# Antibody substitutions against a Corynebacterium DUF3151 domain-containing protein

Target: MEFKDMMAPPPVQLPDDPAAGKDLLNDDTALTHPDSPSVWAARARRELDGGDVLVAYAYARTGYHRSLDRLRANGWKGWGPVPYSHEPNRGVLESIAMLALTSQAIGDNAEYDRCRQMLSDADPAAAEKLL

Starting antibody Fv, numbered sequentially along each chain: VH: EVQLVQSGAEVKKPGASVKVSCKASGYISKSSKAYWVRQAPGQGLEWIGEIYPVSDVTNFNEKFKSRATLTVDTSTSTAYLELSSLRSEDTAVYYCARLKRNTYWGQGTLVTVSS VL: DIQMTQSPSSLSASVGDRVTITCKASQNVRFLVAWFQQKPGKAPKGLIRSTDILLSGVPSRFSGSGSGTDFTLTISSLQPEDFATYYCQQNWSFPKTFGQGTKVEIK

This is the structural model for those sequences.
């Protein structure tokens, strides 16, 4: 008998984002810390705000990929909580949110639905706040 | 260069509806977000809402959500704002804007709601 | 709703002056602040987005700075065509609220 929901993994607590404390939008920050989900989420948000939806999508996709890298390196099992209240997790959640929002902006509703669900599974309150 | 041309001024009675059009002359990408802002006489700017034409996703100022409809006809490059249940405080100039690297603004449409 | 408060509400300046307008958000809006110029009887014109990105066609005498809750628009050397009302806007959270405006008048 399997009790998947009763055996959820412990909440993920990432170490500090590689770009913590830096100007996330500075090109030198991105070149120094290309593995930072926060860097790519911020750049994606800037480009989405400016109406460059395809560039925003590309940055969000990069941030999403680097987010998966960090999650897997730190005990994430492909599911389970990633609390927004833990500040080092925020760049990951914001990258997933940016992929959702940019997917929606370009009309990829299937990808939006997938990312929204992933974000909600990680932190339902963050999904409401960030989307 | 893109120019946005809005429909002409409207005079309405309370309780009526108005539909303001905003047509882009020249090429504008289907991914170009459209948004609407209004300005009551002598007042500042108020954000109404936005629409992404490709996905039809809309986001509204909650103040207007129950009364406002945003649409885009991509075949004619025309955005529309419809505002129902008009009140005297809805008297304003209504501006459309399209966003793609730059912001392009329509000339504004005066809507007057008088008893 | 996030409130955006501009200071000053009006100012008088001479051609050539350095002009600074500030905008304070009631909550952290990250870097998502835009600035607009509006002349009487005209539509607004975008100047700056994302705090400090100058829009195409906007003269380099305009610049923006800030982060979080405190933002600044600077005109390094005021020109006759710069007498107008200026608005900030936050784009972090819906509704995307504007400041109340700052009128820049000729002295």
């Amino acid at each position: 008998m399997e009790f998947k929901d009763m055996m959820a993994p412990p909440p993920v607590q990432l170490p500090d984002d590689p770009a913590a404390g830096k100007d996330l939008l500075n090109d030198d920050t991105a070149l120094t810390h290309p593995d930072s989900p926060s860097v790519w989420a911020a750049r994606a948000r800037r480009e989405l705000d400016g109406g460059d939806v395809l560039v925003a999508y590309a940055y969000a996709r990069t941030g999403y990929h680097r987010s998966l890298d960090r999650l897997r390196a730190n005990g994430w099992k492909g599911w389970g909580p990633v609390p927004y209240s833990h500040e080092p997790n925020r760049g990951v959640l914001e990258s997933i949110a940016m992929l959702a929002l940019t997917s929606q902006a370009i009309g990829d509703n299937a990808e939006y639905d997938r990312c929204r669900q992933m974000l909600s599974d990680a932190d339902p309150a963050a999904a409401e706040k960030l989307l | 260069e893109v120019q946005l041309v809005q429909s002409g001024a409207e005079v309405k009675k309370p309780g009526a509806s108005v539909k303001v059009s905003c047509k882009a002359s020249g090429y504008i990408s289907k991914s170009s977000k459209a948004y609407w802002v209004r300005q009551a006489p002598g007042q500042g700017l108020e954000w109404i809402g936005e629409i992404y034409p490709v996905s039809d996703v809309t986001n509204f100022n909650e103040k207007f959500k129950s009364r406002a409809t945003l649409t885009v006809d991509t075949s004619t490059s025309t955005a529309y704002l419809e505002l129902s249940s008009l009140r005297s405080e809805d008297t304003a100039v209504y501006y459309c804007a399209r966003l793609k690297r730059n912001t392009y603004w329509g000339q504004g449409t005066l809507v007057t709601v008088s008893s | 709703d996030i409130q955006m408060t501009q200071s000053p509400s009006s100012l008088s300046a001479s051609v050539g002056d350095r002009v600074t307008i500030t905008c304070k958000a009631s909550q952290n809006v990250r870097f998502l602040v835009a600035w607009f110029q509006q002349k009487p009887g005209k539509a607004p014109k975008g100047l700056i987005r994302s705090t400090d990105i100058l829009l195409s066609g906007v003269p380099s005498r305009f610049s923006g700075s800030g982060s979080g809750t405190d933002f600044t628009l600077t005109i390094s050397s005021l020109q006759p065509e710069d007498f107008a009302t200026y608005y900030c806007q936050q784009n972090w959270s819906f509704p995307k609220t504007f400041g109340q405006g700052t009128k820049v008048e000729i002295k």

Nothing here was measured; all structures and effects on binding are model predictions.

## Heavy Y52->I and S55->R

Q: What do these CDR-H2 substitutions do to the starting design, our first reference?

A: They are predicted to impair binding greatly. Heavy Y52 packed on target A105, and heavy S55 hydrogen-bonded to the target Q104 backbone. The candidate has no reliable pose, and neither substitution can be blamed alone.

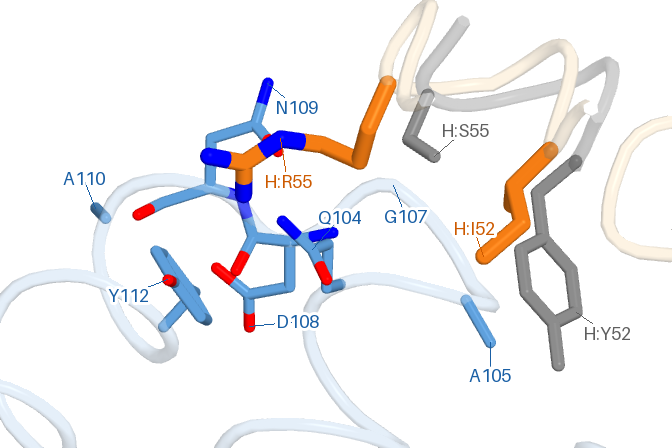
Heavy Y52->I and S55->R overlaid on the earlier pose near target Q104 and A105, with old side chains gray, new ones orange and target residues blue. Here and below, any dashes link polar atoms that lie close in one sampled model; the text follows the consensus of the predictions, so the two can differ.

## Heavy L99->Q

Q: What follows from glutamine in CDR-H3?

A: Predicted binding is about unchanged. Leucine packed on target G50 and G51; glutamine keeps G50 and hydrogen-bonds to the target D49 backbone, perhaps an even trade.

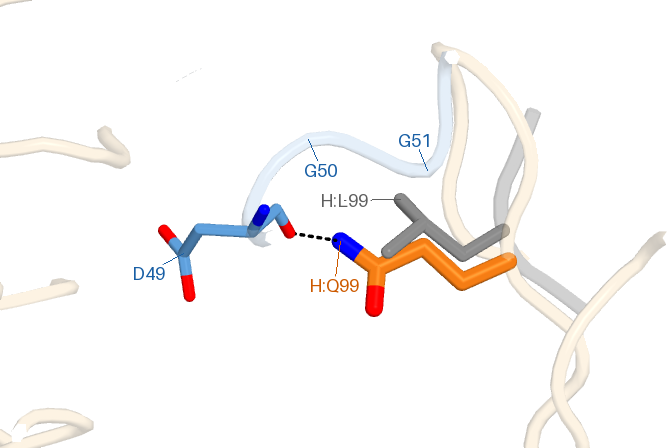
Heavy L99->Q beside target D49, G50 and G51.

## Heavy L99->R

Q: And arginine at the same position?

A: The model again predicts little change. Arginine keeps target G50, loses G51 and adds a backbone hydrogen bond and salt bridge with target D49. Light R49 loses its bond to the target R46 backbone, possibly offsetting the gain.

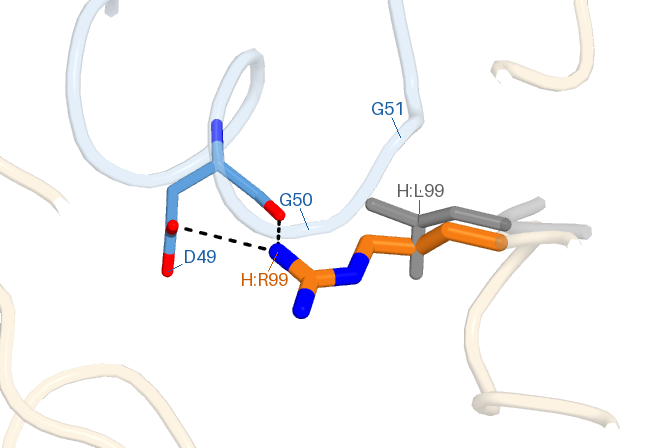
Heavy L99->R beside target D49, G50 and G51.

## Heavy V54->A

Q: How does a smaller CDR-H2 side chain fare?

A: It is predicted to improve binding, and becomes the reference. Valine packed on target I106, whereas alanine only grazes A105 and I106. Less bulk may let neighbours settle closer: heavy Y52 gains target L48 and V53, and heavy S31 gains target L54. Heavy L99 loses target G51, and light S50 its bond to target D49.

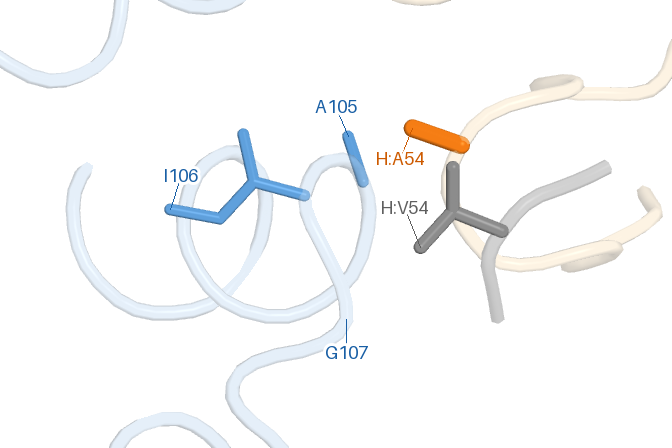
Heavy V54->A near target A105 and I106.

## Heavy Y52->Q and light F31->V

Q: What if aromatic rings leave both CDR-H2 and CDR-L1?

A: The pair is predicted to impair binding severely. Heavy Y52 covered target L48, V53 and A105; light F31 covered target L25, A42, R45 and R46. No dependable pose emerges. Lost packing is a plausible cause, though the two effects cannot be separated.

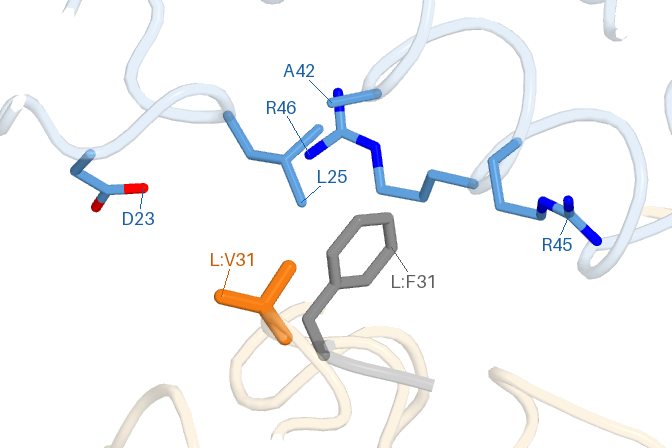
Light F31->V near target L25, A42, R45 and R46.

## Heavy L99->Q alongside heavy A54

Q: What does this CDR-H3 glutamine do in the current reference?

A: Here it is predicted to improve binding, and is carried forward. Glutamine retains leucine's packing on target G50 and adds a hydrogen bond to the target D49 backbone. Leucine had already lost target G51, so the swap may now cost less.

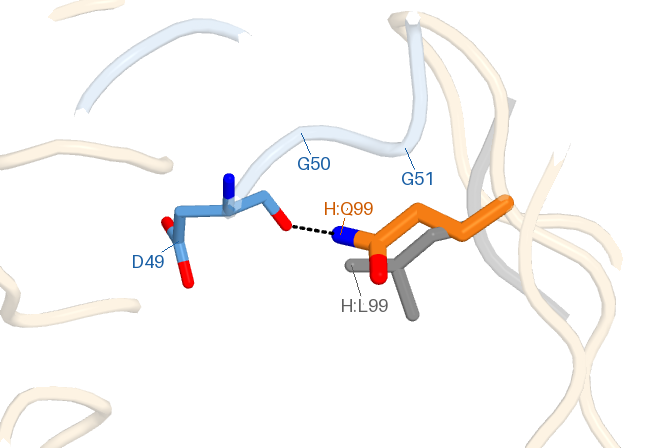
Heavy L99->Q near target D49, G50 and G51.

## Light L32->Y

Q: How does tyrosine fare in CDR-L1?

A: It is predicted to impair binding sharply. Leucine packed on target R45 and D49; tyrosine packs on R45 and R46 and bonds to the A42 backbone. Light K96 gains a salt bridge with target D49, but light F31 loses target A42 and R45, and light R49 nears the like-charged target R46. The larger ring may crowd its neighbours.

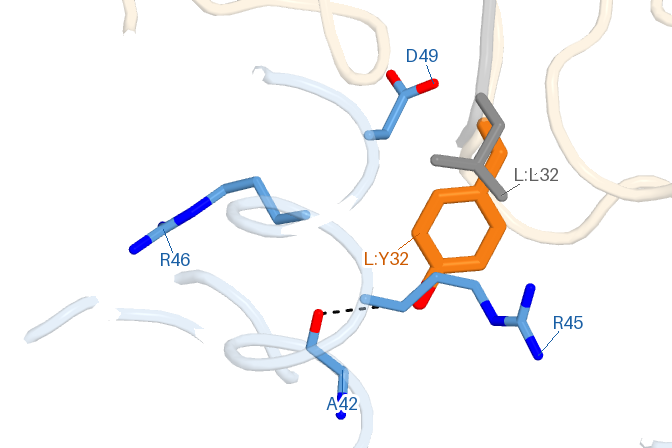
Light L32->Y near target A42, R45, R46 and D49.

## Light R30->E and N91->S

Q: What comes of a CDR-L1 charge reversal plus a smaller CDR-L3 residue?

A: Together they are predicted to improve binding, giving a new reference. Light R30 sat near the like-charged target K129; glutamate makes no lasting contact. Light S91 hydrogen-bonds to target D49, where asparagine only packed. Light K96 gains a salt bridge with that aspartate and heavy K33 a bond to the target L48 backbone, while light R49 and I53 lose contacts with target R46. Relieved repulsion and better polar pairing could both contribute.

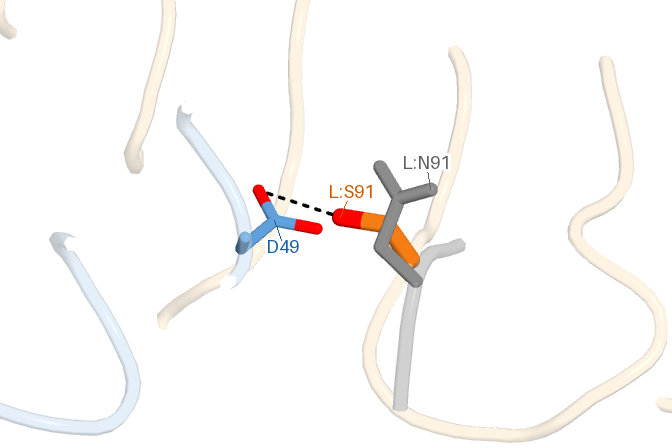
Light N91->S beside target D49.

## Light S91->H

Q: What does histidine do at this CDR-L3 site?

A: The model predicts it will greatly impair binding. Histidine keeps the hydrogen bond to target D49 and adds packing there. However, light L32 loses that aspartate, heavy K33 loses target L48 and G51, and light R49 approaches target R46. The ring probably disturbs a tight arrangement.

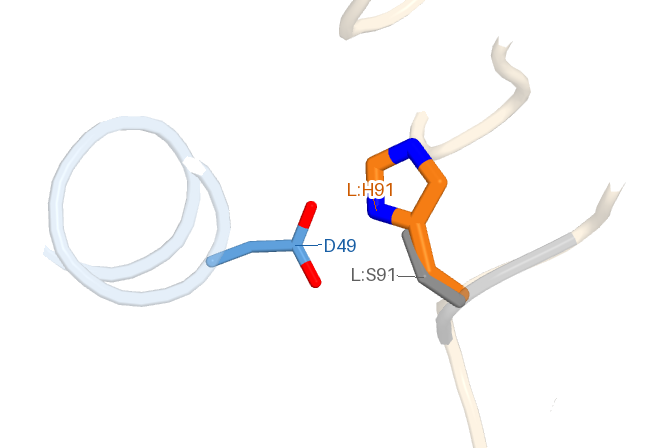
Light S91->H beside target D49.

## Heavy R101->N

Q: What happens with asparagine at this CDR-H3 position?

A: Predicted binding holds about level, and the reference stays. Arginine's packing and salt bridge with target D52 disappear, but the backbone-to-backbone hydrogen bond with target G50 survives, suggesting that the charge is dispensable.

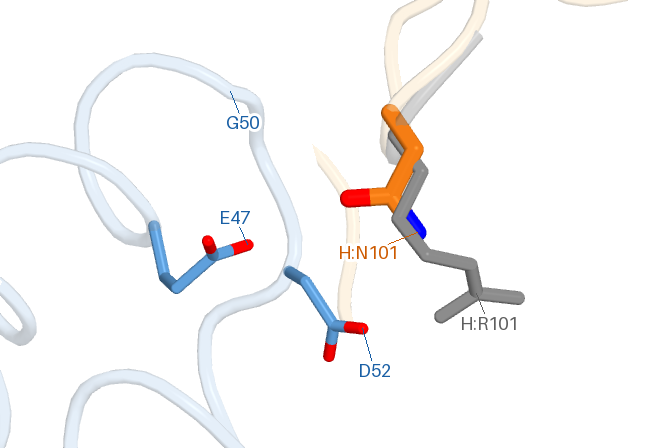
Heavy R101->N near target E47, G50 and D52.

## Heavy Q99->L

Q: What if leucine returns to CDR-H3?

A: Little change is predicted, so glutamine stays. In this reference glutamine only packs on target G50, as does leucine. Its earlier advantage seems to depend on its surroundings.

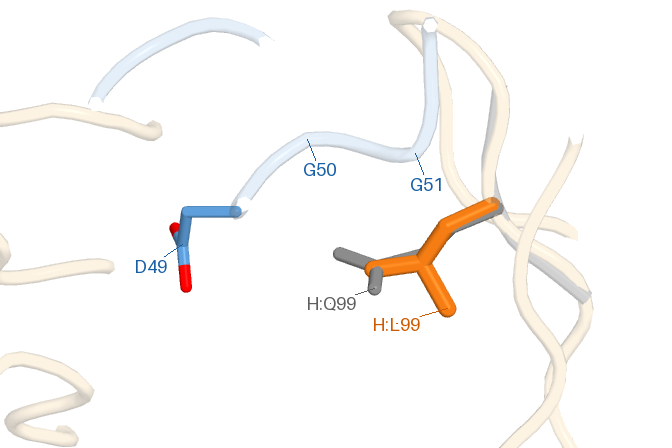
Heavy Q99->L beside target D49, G50 and G51.

## Light S50->A

Q: What follows from removing this CDR-L2 hydroxyl?

A: The predicted effect is neutral, and serine stays. Both residues pack on target R46, and serine no longer bonds to target D49, so its hydroxyl appears to add little.

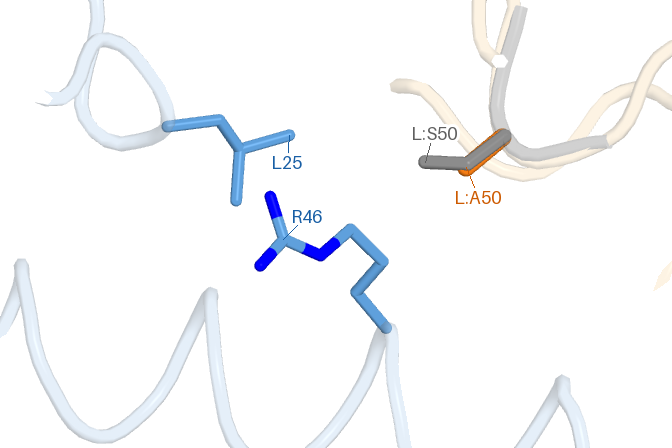
Light S50->A near target L25 and R46.

## Heavy K100->R

Q: How does arginine compare with lysine in CDR-H3?

A: They are predicted to bind similarly, and lysine stays. Both pack on target D52, and arginine adds a salt bridge. Heavy S31 and S32 gain backbone bonds to target L54 and G51, respectively. The contacts do not explain why no benefit follows.

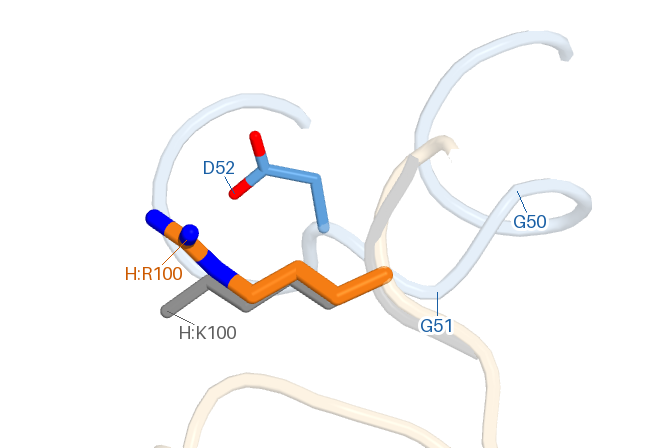
Heavy K100->R near target G50, G51 and D52.

## Heavy S32->A

Q: What does alanine do in CDR-H1?

A: It is predicted to impair binding. Serine only brushed target G51 and V53, and alanine has no stable contact. Heavy S31 loses target L54 and heavy K33 its bond to target L48, so serine may help position the loop.

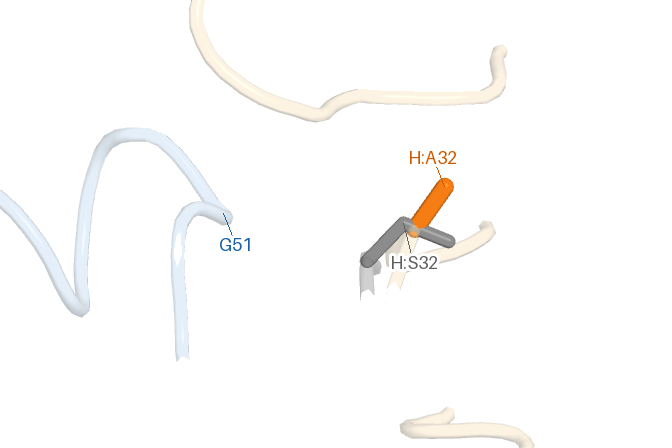
Heavy S32->A near target G51.

## Heavy S31->D

Q: How does a negative charge fare in CDR-H1?

A: This substitution is predicted to impair binding. Serine packed on target L54; aspartate meets V53 instead, and heavy K33 loses its bond to target L48. A carboxylate may be poorly suited to this nonpolar patch.

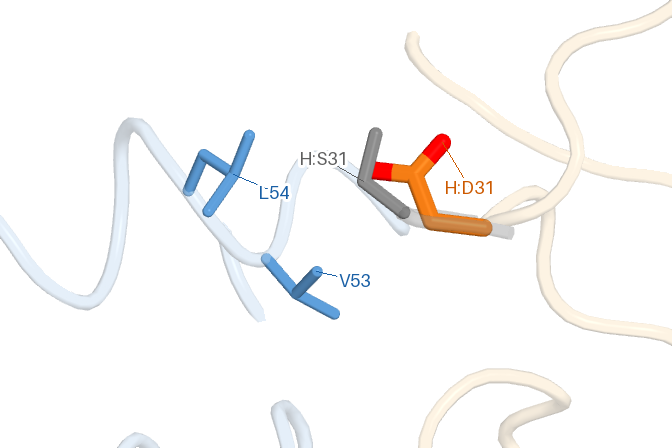
Heavy S31->D near target V53 and L54.

## Heavy Y52->F

Q: What happens when this CDR-H2 ring loses its hydroxyl?

A: Binding is predicted to stay much the same, and tyrosine is retained. Phenylalanine packs on the same target L48, V53 and A105, suggesting that the ring does the work.

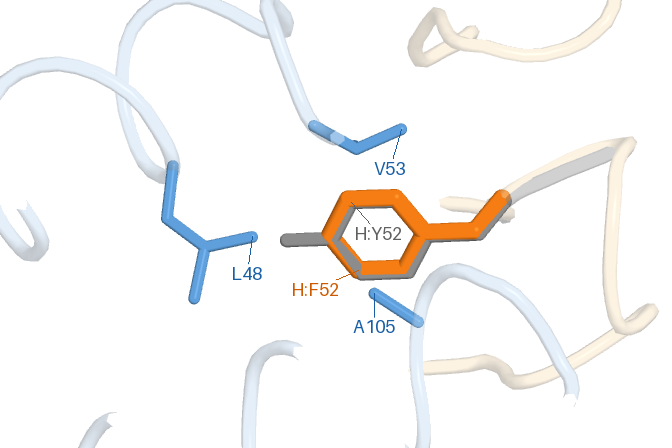
Heavy Y52->F against target L48, V53 and A105.

## Heavy K33->R

Q: How does arginine compare with lysine in CDR-H1?

A: Arginine is predicted to impair binding. It keeps the bonds to the target L48 and D49 backbones but loses packing on G51. Heavy S31 loses target L54, heavy K100 loses target D52, and light K96 loses its salt bridge with target D49. Although light R49 and I53 regain contacts, the broader side chain may unsettle the fit.

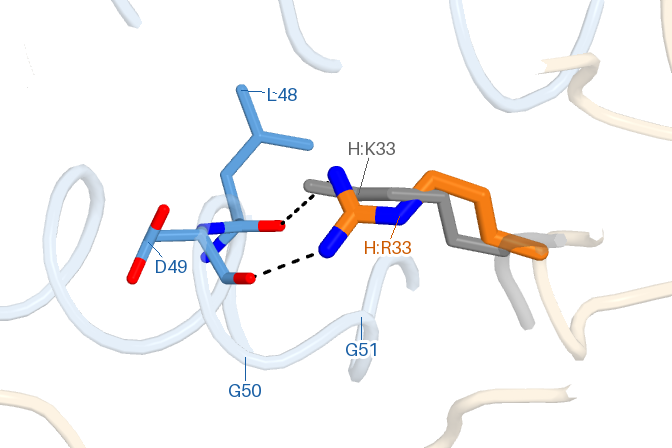
Heavy K33->R near target L48, D49, G50 and G51.

## What this target wants from a binder

The best design carries heavy V54->A and L99->Q with light R30->E and N91->S, and is predicted to bind far better than the start.

Final sequence: VH: EVQLVQSGAEVKKPGASVKVSCKASGYISKSSKAYWVRQAPGQGLEWIGEIYPASDVTNFNEKFKSRATLTVDTSTSTAYLELSSLRSEDTAVYYCARQKRNTYWGQGTLVTVSS VL: DIQMTQSPSSLSASVGDRVTITCKASQNVEFLVAWFQQKPGKAPKGLIRSTDILLSGVPSRFSGSGSGTDFTLTISSLQPEDFATYYCQQSWSFPKTFGQGTKVEIK

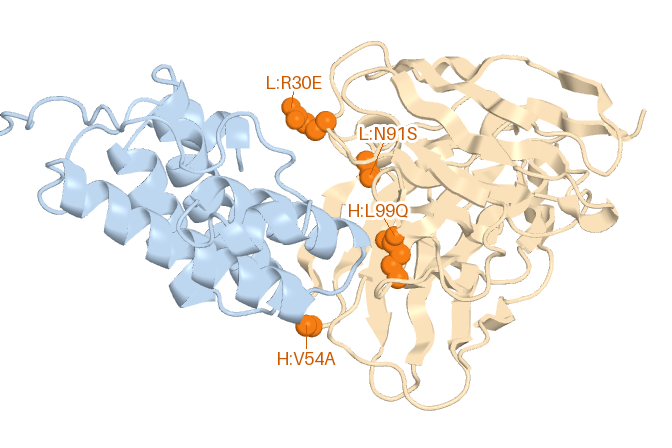
The final complex, with the target pale blue, the binder pale orange and side chains that differ from the start as orange spheres.

The predictions favor compact polar partners around target D49: light S91 for a hydrogen bond, light K96 for a salt bridge, and heavy K33 for the target L48 and D49 backbones. They favor an aromatic ring at heavy 52 over target L48, V53 and A105, with small alanine at heavy 54 and serines at heavy 31 and 32. Light F31 and L32 cover the target helix from A42 to D49, and heavy S55 bonds to the target Q104 and A105 backbones, though heavy S55 and light F31 were changed only in pairs.

Heavy 99, 100 and 101 and light 50 tolerate the alternatives tried, and extra salt bridges from CDR-H3 bring no predicted gain. The predictions disfavor added bulk at light 32, light 91 and heavy 33, aspartate at heavy 31, removing both aromatic rings together, and possibly positive charge near target R46 or K129.